Changing a nanobody against caspase 8

The starting design is a nanobody (VHH) modelled against a mostly helical surface of caspase 8.

Target sequence: MDFSRNLYDIGEQLDSEDLASLKFLSLDYIPQRKQEPIKDALMLFQRLQEKRMLEESNLSFLKELLFRINRLDLLITYLNTRKEEMERELQTPGRAQISAYSFSPP

Starting nanobody: ELQLVESGGGLVQAGGSLTVSCAASGFTLSDNLNGWSRQAPGKERELVAYITRSGRTNYEDTVKGRFTISRDNAKNTLYLQMNSLKPEDTAMYYCARADVDDGGYIYWGQGTQVTVSG

Here is the predicted structure of the unmutated complex.
């Protein structure tokens, strides 16, 4: 599956409420002042790629975002990831959680 | 004019509880996403919690299980119930509205100070 095409397709499926949710969830990584020019999901994904939080080899943060906004359909369709897989990943004690690798905003 | 006015902040001992409120005027809270963020001195503003138009909630990991966001649509008021408070929760707490029709642009209130001692 083409990484760039998958991001484009995911971004086209995210509605305005999804974008607002993603912006709230991204405040820890992209400060409000740097979020102001972000007007759609594709721009948000570009910013995450610039921060190395979204790469072809590292989709974990994108998966967490989609799970948290309840877009399980996008997880299955474009990222081949089931709800139960995310539930185990985010709730496994004793392992580094995806959020434990969160980056402080620059 | 659109306004978000926070209240209910104060000084509380570690382990204690506090509820902060946000009264909205000029718009209906349930037509947009609403949230709470906080900012400690010298730090960037960070998300605490948000609630969607349908009522689904999201919490920052360090407050899960301790904080509860809720909305009273009849009073057009957003709440954050904070339990098991820690000194690290000390911050200015800001109410937020994310405008779903304007790319998720976030409007903020003036904030209410929460100080946790001990």
């Amino acid at each position: 599956m083409d990484f760039s095409r998958n991001l484009y397709d995911i971004g086209e499926q995210l509605d305005s409420e999804d974008l607002a949710s993603l912006k709230f969830l991204s405040l820890d990584y992209i400060p409000q002042r740097k979020q102001e020019p972000i007007k759609d999901a594709l721009m948000l994904f570009q910013r995450l790629q610039e921060k190395r939080m979204l790469e072809e080899s590292n989709l974990s943060f994108l998966k967490e975002l989609l799970f948290r906004i309840n877009r399980l359909d996008l997880l299955i369709t474009y990222l081949n990831t089931r709800k139960e897989e995310m539930e185990r990943e985010l709730q496994t004690p004793g392992r580094a959680q995806i959020s434990a690798y969160s980056f402080s905003p620059p | 004019e659109l306004q978000l006015v926070e209240s209910g902040g104060g000084l509380v001992q570690a382990g204690g509880s506090l509820t902060v409120s946000c009264a909205a005027s000029g718009f209906t809270l349930s037509d947009n996403l609403n949230g709470w963020s906080r900012q400690a001195p010298g730090k960037e503003r960070e998300l605490v919690a948000y609630i969607t138009r349908s009522g689904r909630t999201n919490y920052e990991d360090t407050v899960k299980g301790r904080f509860t966001i809720s909305r009273d649509n009849a009073k057009n008021t957003l709440y954050l119930q904070m339990n098991s408070l820690k000194p690290e929760d000390t911050a200015m707490y800001y109410c937020a509205r994310a405008d779903v029709d304007d790319g998720g642009y976030i409007y903020w209130g003036q904030g209410t100070q929460v100080t946790v001692s001990g």

Numbering runs sequentially along each chain, without an antibody scheme. All structures and binding outcomes here are computed predictions, untested by experiment.

The binder's Leu33, Leu47, Tyr50, Ala96, Ala98 and Ile106 gather around target Phe24. In CDR2, Arg53 forms a salt bridge with target Glu17, and Asn58 hydrogen-bonds to the backbone of target Arg68. CDR3 makes backbone hydrogen bonds to target Ser16, Lys23 and Gln32. Each trial changes the baseline, the best binder so far, and is compared with it.

Trial 1. What does T52Y do in CDR2?

Result: Predicted affinity is much lower. Thr52 only grazes target Glu17 and Ser21, and the tyrosine variant cannot be placed reliably. The ring may be too large for this spot.

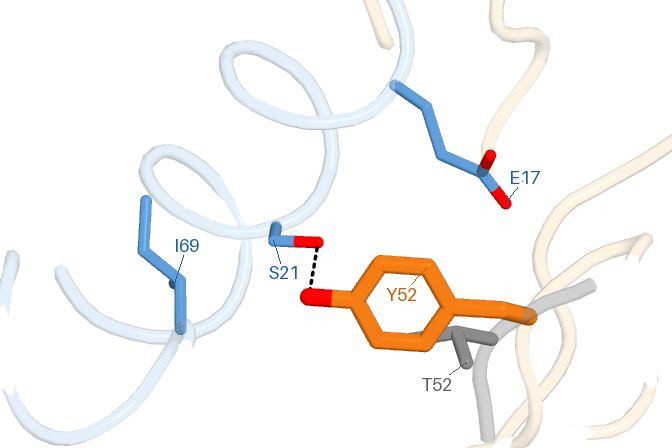
T52Y near target Glu17, Ser21 and Ile69, with the old side chain gray, the new one orange and target residues blue. These views use one predicted model apiece and draw its polar contacts as dashes; the text goes by what most predictions agree on, which may be fewer bonds.

Trial 2. How does G35L+Y50P+I106L fare?

Result: It is predicted to bind far worse. All three original residues adjoin target Phe24, with Tyr50 also covering target Ser21 and Leu25. No dependable pose emerges. Proline could distort the binder's backbone, but the changes are not tested separately.

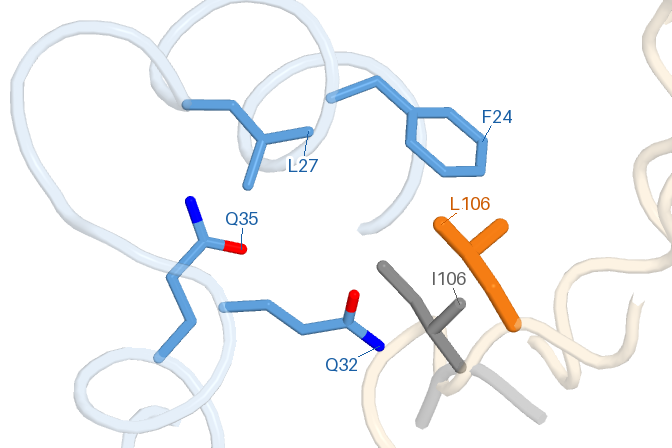
I106L beside target Phe24, Leu27, Gln32 and Gln35.

Trial 3. What follows from N34L+Y50H+R53S?

Result: The set is predicted to weaken binding greatly, leaving the pose uncertain. Asn34 scarcely meets target Phe24, whereas Tyr50 packs against it. Histidine offers less hydrophobic surface, and serine cannot reproduce Arg53's salt bridge to target Glu17, so either could contribute.

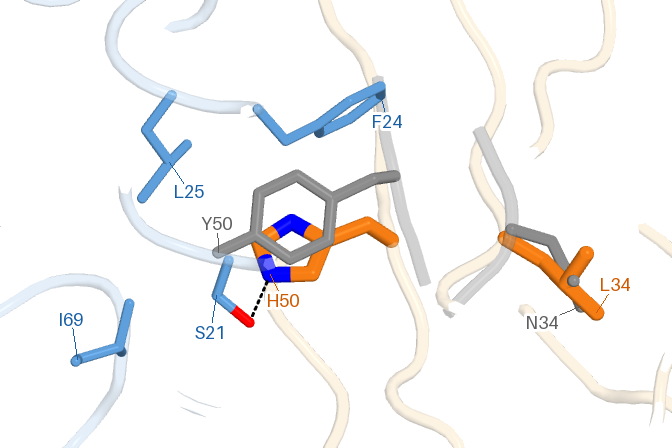
Y50H and N34L with target Ser21, Phe24, Leu25 and Ile69.

Trial 4. What is the effect of G35L+A96I?

Result: The pair is predicted to be very harmful. Gly35 skims target Phe24 and Ala96 rests against it. The variant has no trustworthy placement, perhaps because larger side chains fill the space that ring needs.

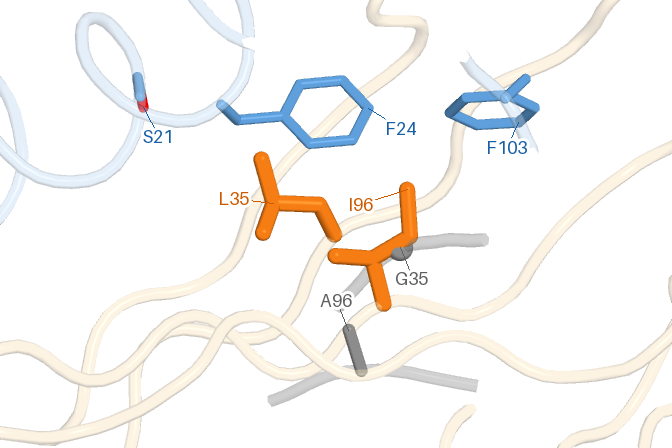
A96I and G35L with target Ser21, Phe24 and Phe103.

Trial 5. How does Y50F+G103Y compare?

Result: Predicted affinity is much higher, and this becomes the baseline. Phe50 keeps the packing against target Ser21, Phe24 and Leu25 without a hydroxyl, which may suit this largely nonpolar patch. Tyr103 retains the backbone hydrogen bond to target Lys23 and adds packing on target Lys39. Binder Glu46 also no longer lies near the like-charged target Asp28. Either change, or both, could account for the gain.

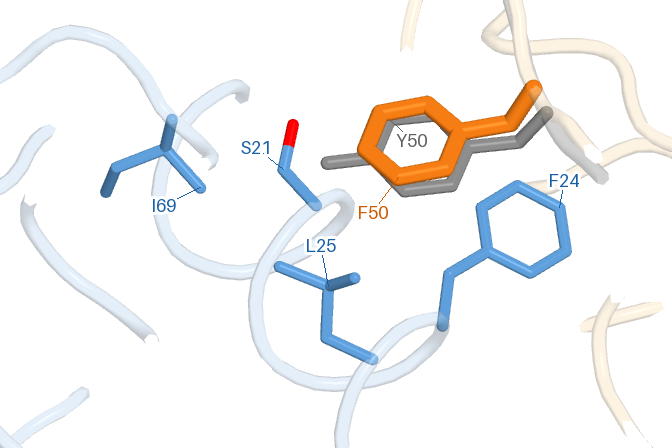
Y50F beside target Ser21, Phe24, Leu25 and Ile69.

Trial 6. What happens with T52S+I106A?

Result: The variant is predicted to bind much worse and has no reliable pose. Thr52 makes only marginal contact, but Ile106 lies against target Phe24 and Leu27. Shortening it to alanine plausibly gives up useful hydrophobic packing.

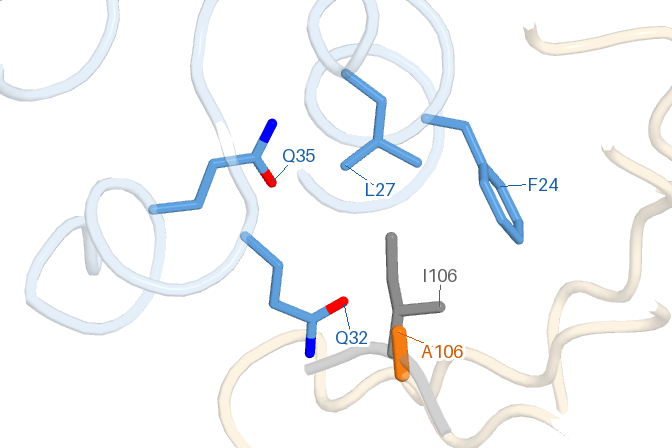
I106A overlaid on the earlier pose, with target Phe24, Leu27 and Gln32.

Trial 7. What does F50Y+A98Q do?

Result: Predicted affinity is far lower, with no clear placement. Both original residues touch target Phe24. Since the starting design accommodates Tyr50, the longer, polar Gln98 is a reasonable suspect, although the restored hydroxyl may also matter.

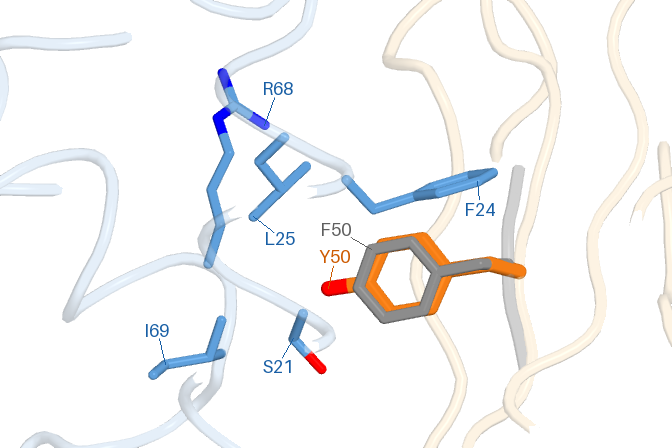
F50Y among target Ser21, Phe24, Leu25 and Arg68.

Trial 8. How does N32D+L33V+A98V fare?

Result: It is predicted to bind better and becomes the baseline. Position 32 has no lasting target contact before or after. In CDR1, Val33 keeps target Glu17 but gives up leucine's contacts with target Ala20, Ser21 and Phe24. In CDR3, Val98 reaches target Ala20 as well as Phe24, suggesting that one side chain grows into room the other vacates. Binder Trp108 also gains target Phe24, and binder Glu60 replaces Asp61 in the salt bridge to target Arg68. No single change can be credited.

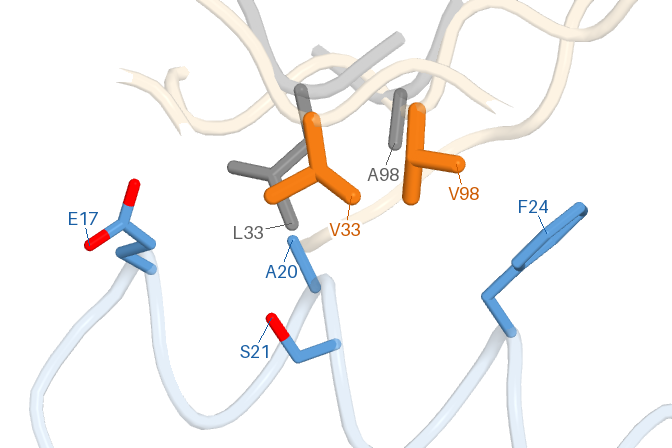
L33V and A98V with target Glu17, Ala20, Ser21 and Phe24.

Trial 9. What comes of V33H+G104D?

Result: The changes are predicted to weaken binding sharply. Val33 sits against target Glu17, while Gly104 brushes target Ala20 and Lys23. Both replacements add bulk and polarity, but without a dependable pose, crowding remains a guess.

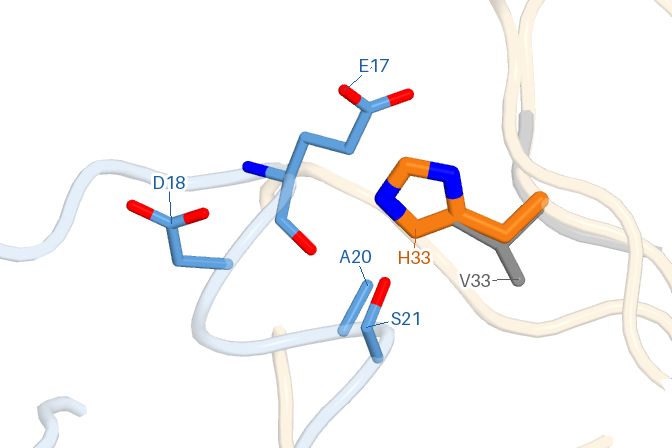
V33H overlaid on the earlier pose, with target Glu17, Asp18, Ala20 and Ser21.

Trial 10. What about V98W+Y103L?

Result: Predicted affinity is much lower, and the binder's placement is unresolved. Tryptophan may overfill Val98's space beside target Ala20 and Phe24, while leucine may not reproduce Tyr103's packing on target Lys39.

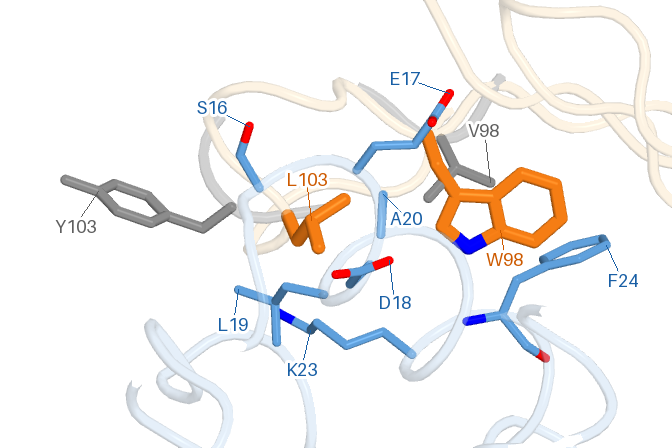
Y103L and V98W overlaid on the earlier pose, with target Ala20, Lys23 and Phe24.

Trial 11. What does N58A do in CDR2?

Result: This change is predicted to be very harmful. Asn58 hydrogen-bonds to both the backbone and side chain of target Arg68. Alanine makes neither bond and touches target Tyr101 instead, while binder Glu60 loses its salt bridge to that arginine. Asparagine therefore appears to anchor this polar network.

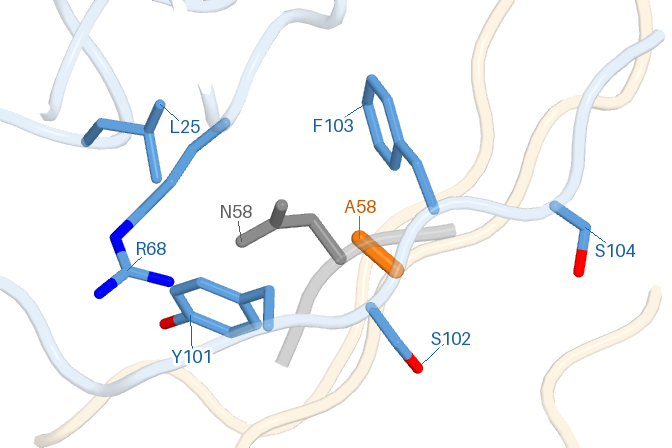
N58A near target Leu25, Arg68 and Tyr101.

Trial 12. How does V33Y compare?

Result: It is predicted to bind far worse. Tyr33 keeps target Glu17 and adds packing and a hydrogen bond with target Ser21, but the binder shifts. Its Phe50 loses target Ser21, its Arg53 loses the backbone hydrogen bond to target Glu17, and its Arg56 leaves target Asn70. The local gain seems to cost the wider fit.

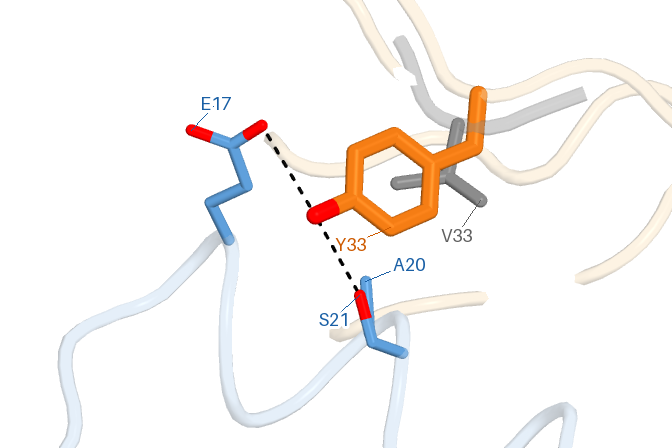
V33Y beside target Glu17, Ala20 and Ser21.

Trial 13. What is the effect of D101R in CDR3?

Result: The change is predicted to be helpful and joins the baseline. Neither aspartate nor arginine touches the target consistently, so contacts do not explain the gain. Reversing the charge might alter the loop's shape or longer-range electrostatics.

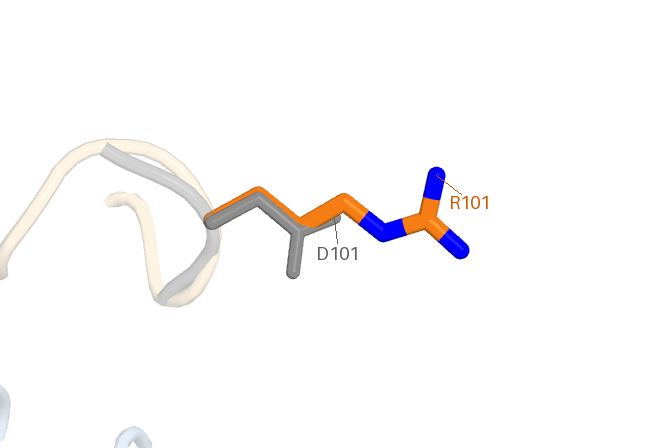
D101R, with no target residue close enough to draw.

Trial 14. What happens with V100H+Y103D+G104M?

Result: Predicted affinity is far lower, and no reliable complex emerges. In the baseline, Val100 contacts target Ser16 and Glu17, Tyr103 lies against target Lys39, and Gly104 skirts target Ala20. Losing the ring or crowding the loop could each contribute.

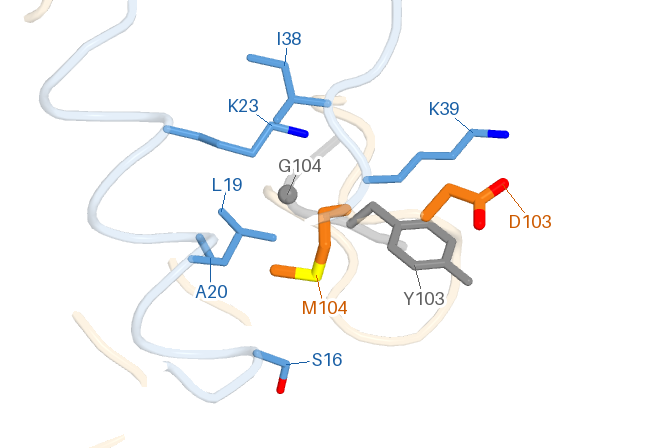
Y103D and G104M near target Ala20, Lys23 and Lys39.

Trial 15. How does F50L+R56G+G104P fare?

Result: The combination is predicted to weaken binding greatly. Leu50 keeps target Phe24 and Leu25 but loses Ser21. Gly56 gives up arginine's hydrogen bonds to the target backbone at Arg68 and Ile69. Pro104 gains packing on target Leu19 and Ala20 and a backbone hydrogen bond to target Lys23, but binder Tyr103 loses its own bond there and the pose moves. The new contacts apparently do not compensate.

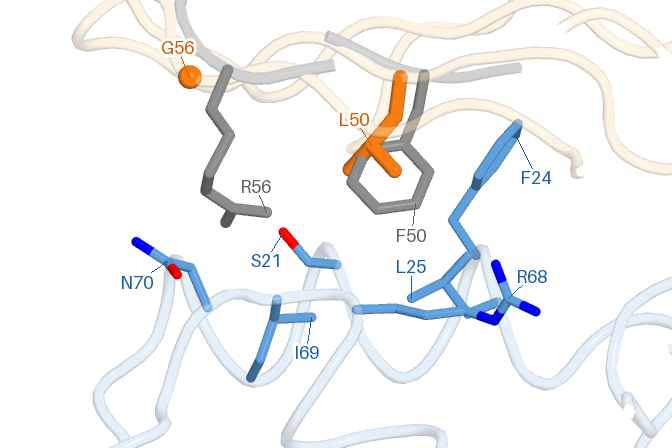
F50L and R56G with target Ser21, Phe24, Leu25, Arg68, Ile69 and Asn70.

Trial 16. What follows from F50Y+Y103G?

Result: The variant is predicted to bind much worse. Tyr50 keeps the ring's packing and even adds a hydrogen bond to the backbone of target Arg68. Gly103 still bonds to target Lys23 but loses target Lys39. This reversal of trial 5 supports the pair's value and suggests that the packing at binder position 103 matters, without isolating it.

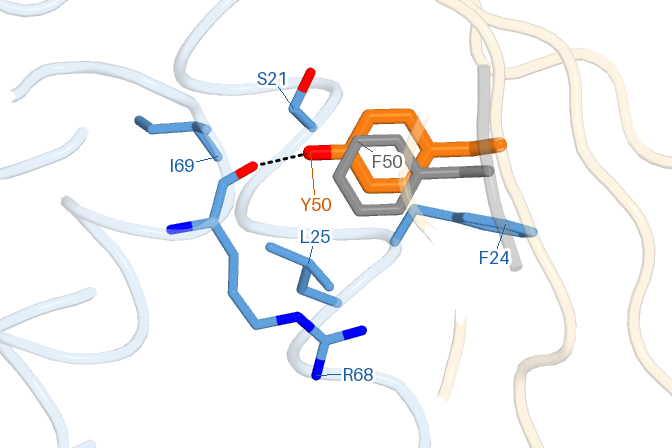
F50Y beside target Ser21, Phe24, Leu25 and Arg68.

Trial 17. What does F50V+V100Y do?

Result: The pair is predicted to be very harmful. Tyr100 retains target Ser16 and Glu17, but Val50 keeps only target Phe24. The binder shifts, and its Leu47 also loses target Leu25. Valine is probably too short to cover the patch that Phe50 spans.

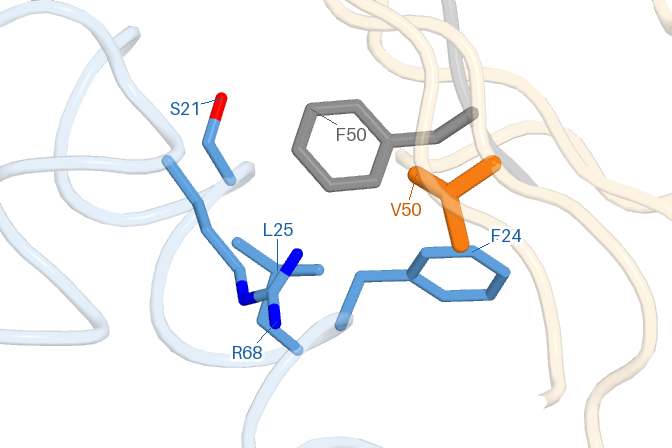
F50V with target Ser21, Phe24, Leu25 and Arg68.

Trial 18. What comes of G35V in CDR1?

Result: Predicted affinity is much lower. Valine packs against target Phe24, which glycine only grazes, but the pose moves. Binder Ala96 loses that ring, and binder Leu47 and Phe50 lose target Leu25 and Ser21, respectively. Together with the Leu35 variants, this suggests that glycine leaves necessary room.

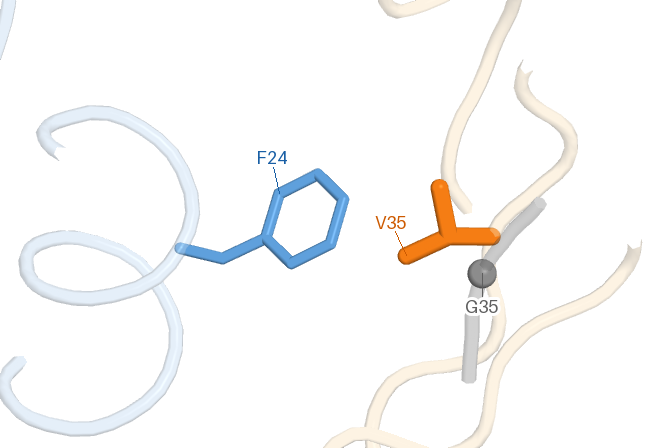
G35V next to target Phe24.

Trial 19. How does V100K compare?

Result: It is predicted to bind far worse. Lysine keeps valine's contacts with target Ser16 and Glu17 but forms no salt bridge with the glutamate. Elsewhere, binder Glu60 loses its bridge to target Arg68. The local contacts do not explain so large a drop.

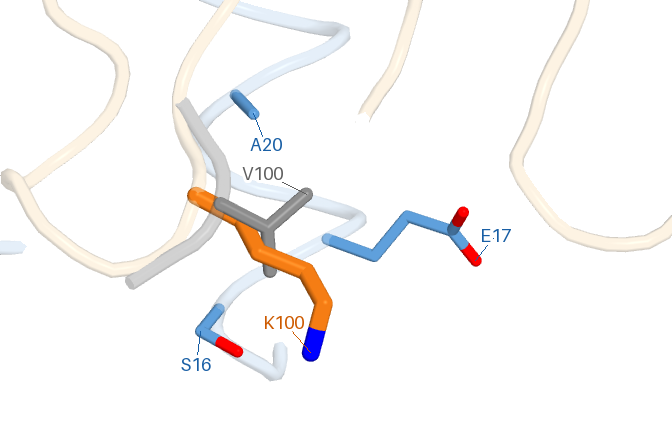
V100K beside target Ser16, Glu17 and Ala20.

The best design overall comes from trial 13 and carries N32D+L33V+Y50F+A98V+D101R+G103Y. Its predicted affinity is much higher than that of the start, and its interface is modelled with confidence.

Final nanobody: ELQLVESGGGLVQAGGSLTVSCAASGFTLSDDVNGWSRQAPGKERELVAFITRSGRTNYEDTVKGRFTISRDNAKNTLYLQMNSLKPEDTAMYYCARVDVRDYGYIYWGQGTQVTVSG

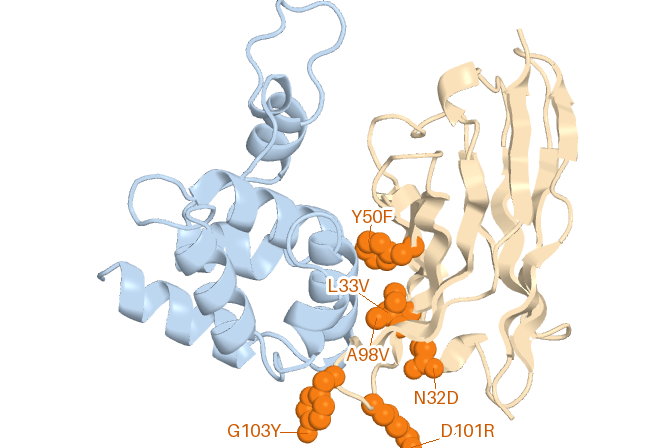
The final complex, with the target pale blue, the binder pale orange and side chains that differ from the start as orange spheres.

The predictions favor a hydrophobic cradle around target Phe24 and nearby Ala20, Leu25 and Leu27, built from binder Leu47, Phe50, Ala96, Val98, Ile106 and Trp108. Size appears to matter: the favored binder has phenylalanine at 50, compact valines at 33, 98 and 100, and glycine at 35.

Around that core, they favor binder Arg53 paired with target Glu17, binder Arg56, Asn58 and Glu60 making polar contacts with target Arg68, and binder Tyr103 against target Lys39. Arginine is preferred to aspartate at binder position 101 despite making no steady contact. In the binder, the predictions argue against added bulk at 33, 35 or 52, alanine at 58 and lysine at 100. Less certainly, since these come from combined changes, they also disfavor shrinking 50, 103 or 106 and enlarging 104.